# Fitting a minibinder to a PadR-family regulator

A tyrosine juts from a helix of the target, offering a broad ring for nonpolar side chains and a hydroxyl for hydrogen bonds. The target is a transcription regulator from Bacillales, a PadR N-terminal domain-containing protein, and the binder is a helical miniprotein of 79 residues.

Target sequence: MPRNDTIELGELTDSMLYILLALTEARHGYLIMQFVEELTNGRIKIGPASMYTIIKKLVNAQLIDPIDGDGKQKRYVITGQGRALVAEDLKRRQAIVDDARFILDGEGHR

Starting binder: GPMTVAEFFDELMDQAEKHENDPDGLADQYMRSAEALDAYARREGLSADTPILDILGLEEGEADSFDELFEIFFREFVQ

Predicted complex (target, then binder):
Amino acid sequence: MPRNDTIELGELTDSMLYILLALTEARHGYLIMQFVEELTNGRIKIGPASMYTIIKKLVNAQLIDPIDGDGKQKRYVITGQGRALVAEDLKRRQAIVDDARFILDGEGHR
Amino acid sequence: GPMTVAEFFDELMDQAEKHENDPDGLADQYMRSAEALDAYARREGLSADTPILDILGLEEGEADSFDELFEIFFREFVQ
């Protein structure tokens, strides 16, 4: 049976990755969803329930911190641990790209 | 100034979290309201700064508190 908790396995889903990237600057919840949709030109759309679930997982894993500041709007910001995990995930994704290019470029386009 | 779409959305999400262990069903109502607001704002192309009163068709003073705005929004957009 497939598992849906990729943080437990040390991997980030696309939505988790984009939320972490959005939180390299402190943002409140609505602006996270807006930022990701705009950044990706609509390719990634994160809904409220998904964002709620992901934010809870990321806080619990200490990859982001909540910021209580102004009494009404809670903001979040990526931690050092979160930045490290993003860097590892980007390495993994780049390796996949490199492998694919090696196979596809080496098979018959030389 | 008047509460915006983004501020109302974030308060709905905060309230959903605060009530998640309560047996009264409010957390679900807050989350369903956040989903409805998100869907509506995307469909209508609303900015984050749009006053929530504009969406509800209300003037300043007709509903001032979050609780009043939520009650009207839930009735009009969710139920």

All structures and changes in binding described here are computed predictions, not laboratory measurements.

That tyrosine is target Tyr30. The binder's first helix runs past it toward target Tyr52, while the second helix lies against target Pro48. Each trial mutates the parent, meaning the best design so far, and is judged against it.

## Around target Tyr52 and Pro48

Trial 1, E20M, is predicted to be harmful. From a binder loop, Glu20 hydrogen-bonds to target Tyr52 and forms a salt bridge with target Lys56. Methionine finds no lasting partner, and binder Met31 also loses Tyr52. A new contact between binder Glu7 and target Gln73 apparently cannot make up for the missing carboxylate.

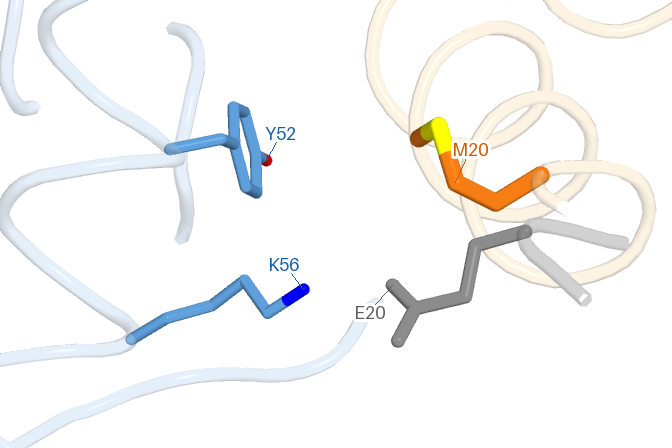
E20M beside target Tyr52 and Lys56, with the old side chain in gray, the new one in orange and target residues in blue. These views use one predicted model apiece and draw its polar contacts as dashes; the text counts only contacts that most of the models share.

In trial 2, D38L is also predicted to be harmful. Asp38, on the binder's second helix, touches target Pro48. Leucine keeps that contact and reaches target Met33, while other binder residues gain contacts with target Gln73 and Glu37. These gains do not explain the result, though the position may prefer a polar group.

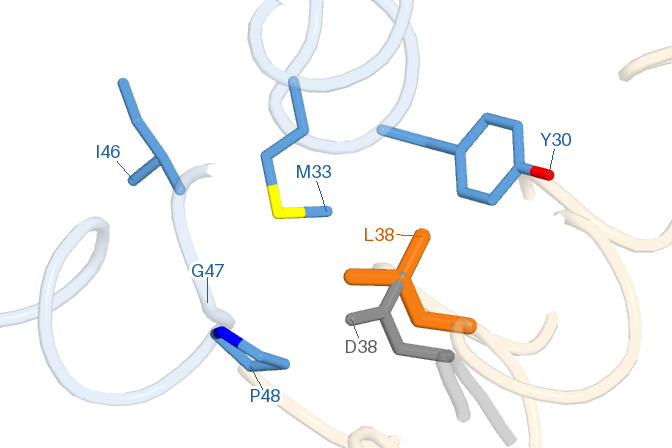
D38L with target Tyr30, Met33 and Pro48.

Trial 3 makes A16V, which is predicted to be very helpful. Ala16, on the binder's first helix, has no stable contact with the target, whereas valine reaches target Tyr52. Its branched, nonpolar side chain probably fills a gap beside the ring. Binder Ala6 also gains a backbone hydrogen bond to target Gln73. This design becomes the parent.

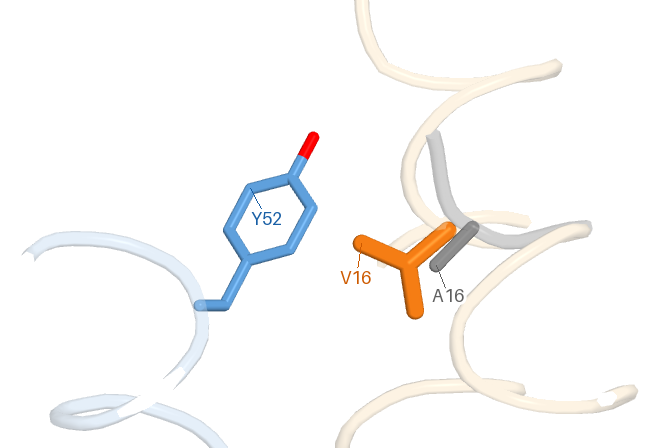
A16V next to target Tyr52.

## Along the binder's first and second helices

Trial 4 combines A6Q/F9A/V16A, and the set is predicted to be very harmful. On the first helix, Gln6 adds contacts with target His28 and Leu31. However, binder Phe9 had nestled among target Tyr30, Met33, Pro48 and Met51, and alanine retains only Tyr30. Binder positions 13 and 16 both let go of target Tyr52. Lost nonpolar contact is a likely cause, but the blame cannot be assigned to one mutation.

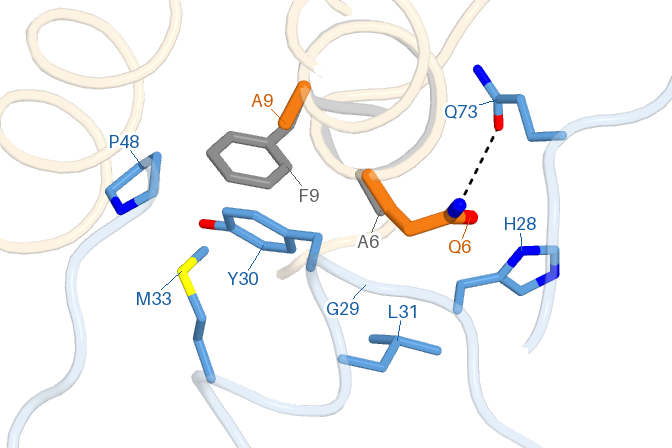
A6Q and F9A among target His28, Tyr30, Leu31, Met33, Pro48 and Gln73.

E35Y, in trial 5, is predicted to be strongly harmful. Glu35 on the second helix rests against target Pro48 and hydrogen-bonds to the backbone of target Ala49. Tyrosine does both and lies against Ala49 too. Elsewhere, though, binder Ala6 and Asp10 lose their hydrogen bonds to target Gln73, and binder Asp38 leaves target Pro48. The bulky ring may shift how the whole binder sits.

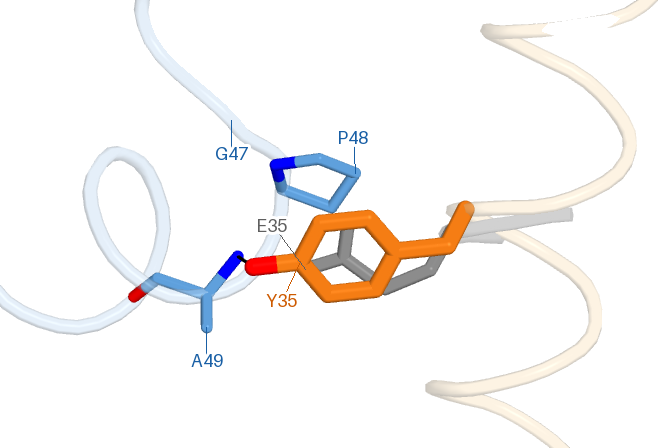
E35Y alongside target Gly47, Pro48 and Ala49.

For trial 6, F9V/M13W/E35M, the predicted effect is very harmful. Binder Met13 touches target Pro48 and Tyr52; tryptophan extends this to Gly29, Tyr30, Met33 and Met51, covering ground vacated as Val9 retreats to Tyr30 alone. Met35 gives up the hydrogen bond to target Ala49, and those to target Gln73 disappear. Covering the same patch from another position seems insufficient here, although the mutations' effects cannot be separated.

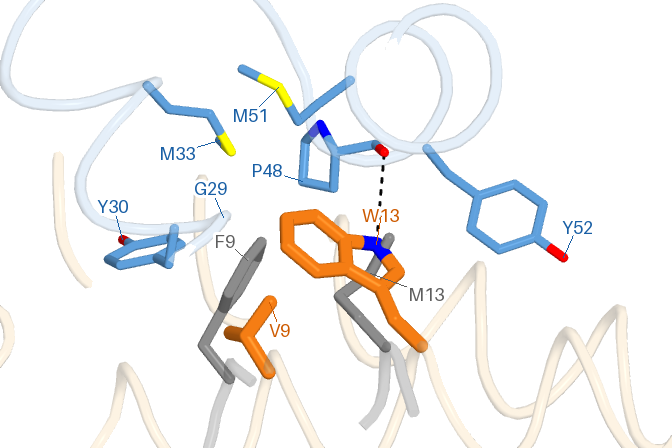
M13W and F9V with target Tyr30, Met33, Pro48, Met51 and Tyr52.

Trial 7 introduces E17L, predicted to be harmful. On the first helix, both glutamate and leucine lean against target Tyr52, but only glutamate can form the salt bridge with target Lys74. Losing that charge pair is the simplest explanation.

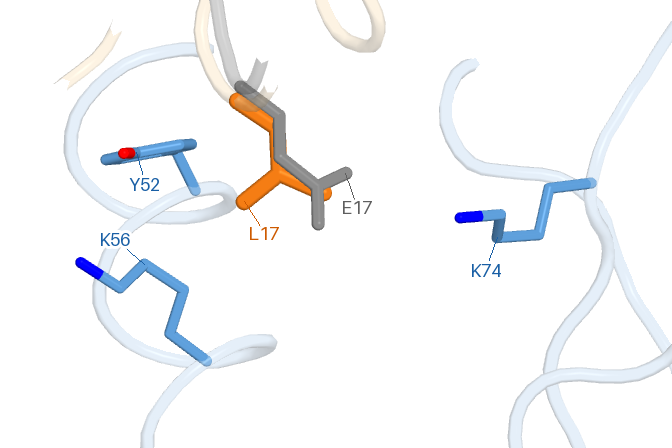
E17L near target Tyr52, Lys56 and Lys74.

The lone mutation F9H is predicted to be harmful in trial 8. Histidine stays with target Tyr30 and Met33 but loses Pro48 and Met51, and the binder's hydrogen bonds to target Gln73 go as well. A smaller, more polar ring appears to suit this nonpolar hollow less well than phenylalanine does.

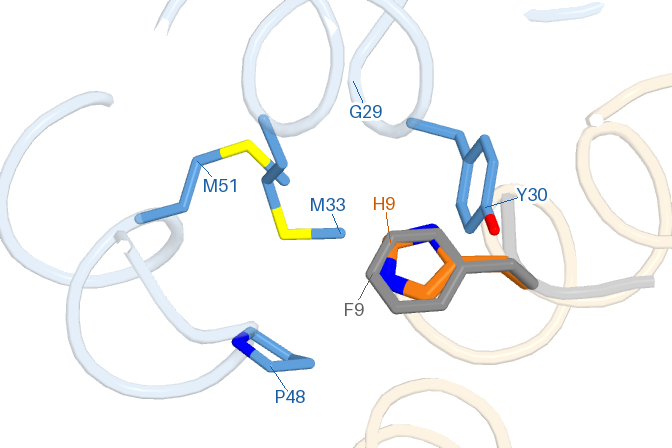
F9H amid target Tyr30, Met33, Pro48 and Met51.

## The central patch and positions outside it

Trial 9, N21D, is predicted to be helpful. Neither asparagine nor aspartate at this binder loop position holds a contact with the target, so contacts do not explain the gain. An effect on loop shape or long-range charge attraction is possible. Asp21 joins Val16 in the parent.

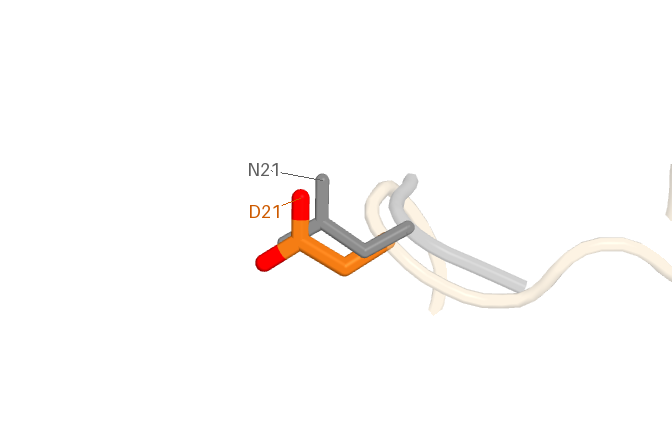
N21D, with no target residue near enough to draw.

Together, V5L/F9E/A41N are predicted to be very harmful in trial 10. Leu5 touches target Tyr30 as valine did, and Asn41 hydrogen-bonds to that tyrosine, which alanine only grazed. Glu9 keeps Tyr30 but abandons target Met33, Pro48 and Met51. The hydrogen bonds to target Gln73 vanish, and binder Arg42 approaches the similarly charged target Lys45. Putting a carboxylate at the nonpolar hollow is a plausible cost, though it is not tested alone.

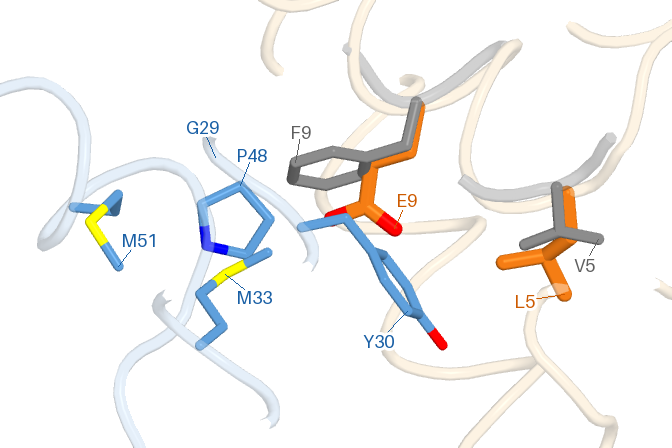
F9E and V5L with target Tyr30, Met33, Pro48 and Met51.

In trial 11, I52L is predicted to be harmless, leaving things about the same. The position lies on the binder's third helix, where neither of these similar side chains engages the target. The parent keeps isoleucine.

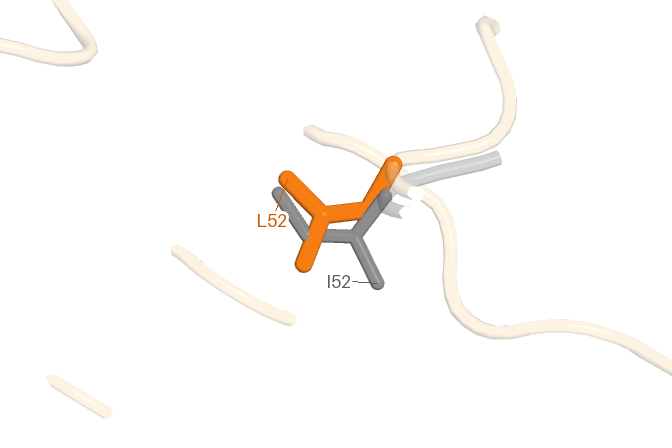
I52L, with no target residue within drawing range.

Trial 12 applies D38L to the current parent, where it is predicted to be very harmful. As before, leucine adds target Met33 to aspartate's contact with target Pro48. This time binder Ala6 loses its backbone hydrogen bond to target Gln73, and binder Arg42 meets target Lys45. The cause remains uncertain, but extra nonpolar contact has not paid off in either background.

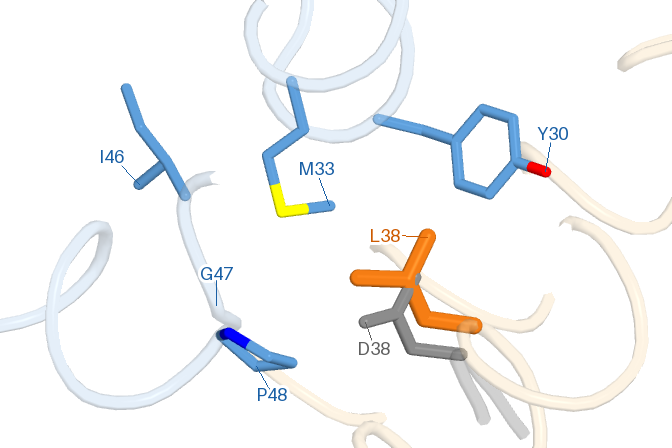
D38L near target Tyr30, Met33, Ile46, Gly47 and Pro48.

With V16N, trial 13 is predicted to be strongly harmful. Valine sits against target Tyr52, whereas the polar asparagine only brushes it. Since alanine also does much worse than valine, the position seems to need both nonpolar character and enough bulk to reach the ring.

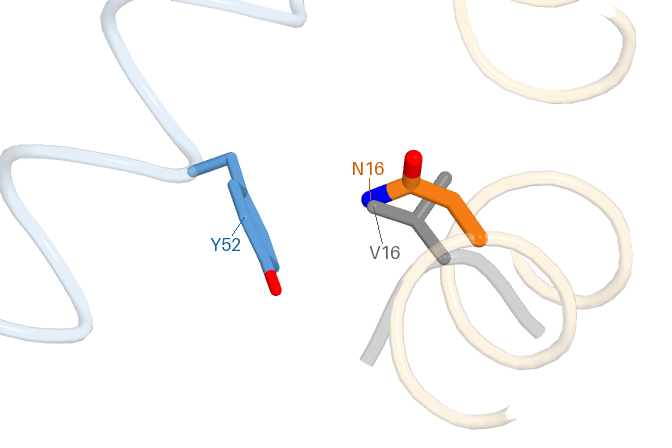
V16N beside target Tyr52.

## The rim around target Tyr30 and the scaffold behind it

Trial 14 brings A6Q/Q15M/F77Y, a combination predicted to be harmful. Gln6 keeps target Tyr30 and adds Leu31, but lacks alanine's backbone hydrogen bond to target Gln73. Binder Asp10 loses its hydrogen bonds to target His28 and Gln73. Binder positions 15 and 77, on the first and fourth helices, make no sustained target contact before or after. Glutamine may disturb the nearby polar network, although the other mutations could contribute.

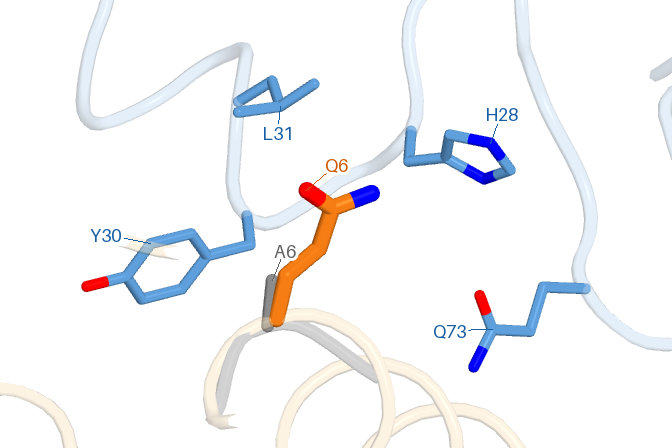
A6Q with target His28, Tyr30, Leu31 and Gln73.

Trial 15 brings D38Y/A48P/E59R, a combination predicted to be helpful. Where binder Asp38 touched target Pro48, Tyr38 lies against target Tyr30 and Met33, hydrogen-bonding to Glu37 and to the backbone of Met33 and Gln34. Unlike leucine, tyrosine supplies a polar tip along with its nonpolar surface, which may suit this spot.

In a binder loop, proline at position 48 extends alanine's contact with target Tyr30 to Leu31 and Gln34. Binder Arg42 gains a salt bridge with target Glu38 while losing its hydrogen bond to the backbone of target Ile46. Binder loop position 59 has no persistent target contact either way. No mutation can be credited separately, and all three pass into the parent.

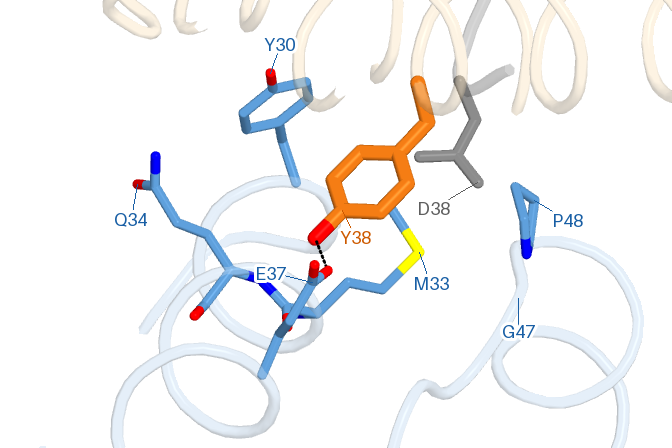
D38Y among target Tyr30, Met33, Gln34, Glu37 and Pro48.

I52L returns in trial 16 and is again predicted to be harmless, with no appreciable change. Neither side chain engages the target, and the mutation is not kept.

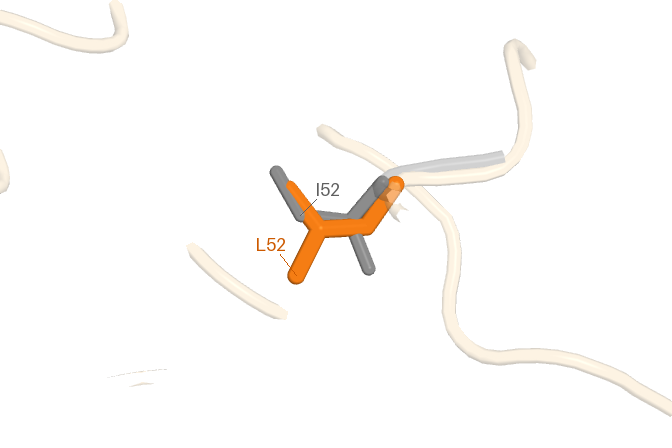
I52L, with no target residue close enough to appear.

In trial 17, E7H/E35W/P48S is predicted to be very harmful. On the first helix, His7 touches target Gln73 as glutamate did, and Trp35 adds target Gly47 to the existing contact with target Pro48. Binder Ser48 keeps target Tyr30 but loses Leu31 and Gln34, while binder Ala6 and Asp10 each lose an interaction with Gln73. Reduced loop contact and bulk at position 35 are both plausible causes.

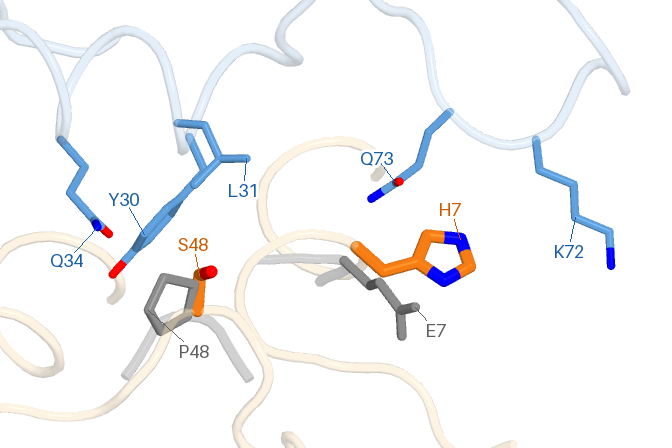
Binder mutations P48S and E7H with target Tyr30, Leu31, Gln34, Lys72 and Gln73.

## The whole interface

The best design is the parent from trial 15, carrying A16V/N21D/D38Y/A48P/E59R. It is predicted to be far better than the starting binder, and its interface is modelled with confidence.

Final binder: GPMTVAEFFDELMDQVEKHEDDPDGLADQYMRSAEALYAYARREGLSPDTPILDILGLREGEADSFDELFEIFFREFVQ

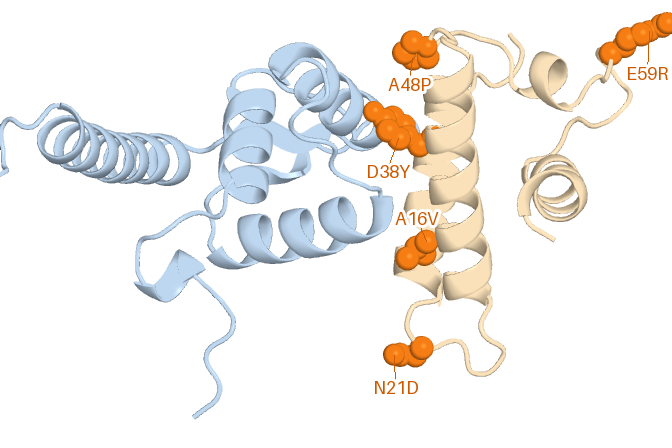
The final complex, with the target in pale blue, the binder in pale orange and side chains that differ from the start as orange spheres.

The predictions favor a nonpolar center on the binder. Phe9 fills the hollow formed by target Tyr30, Met33, Pro48 and Met51, binder Met13 and Met31 span target Pro48 and Tyr52, and a compact, nonpolar Val16 meets the Tyr52 ring.

Around that center, they favor acidic binder residues: Asp10 by target His28 and Gln73, Glu17 paired with target Lys74, and Glu20 paired with target Lys56. Binder Asp21 is favored without any direct contact. Binder Tyr38 and Pro48 cover the target's Tyr30 helix, though they are supported only as a set with Arg59.

The predictions argue against smaller or more polar residues at binder position 9, alanine or asparagine at 16, nonpolar replacements at 17 and 20, a bulky ring at 35, and leucine at 38. Many disfavored designs also lose hydrogen bonds to target Gln73, so any new contact should be weighed against what it displaces elsewhere.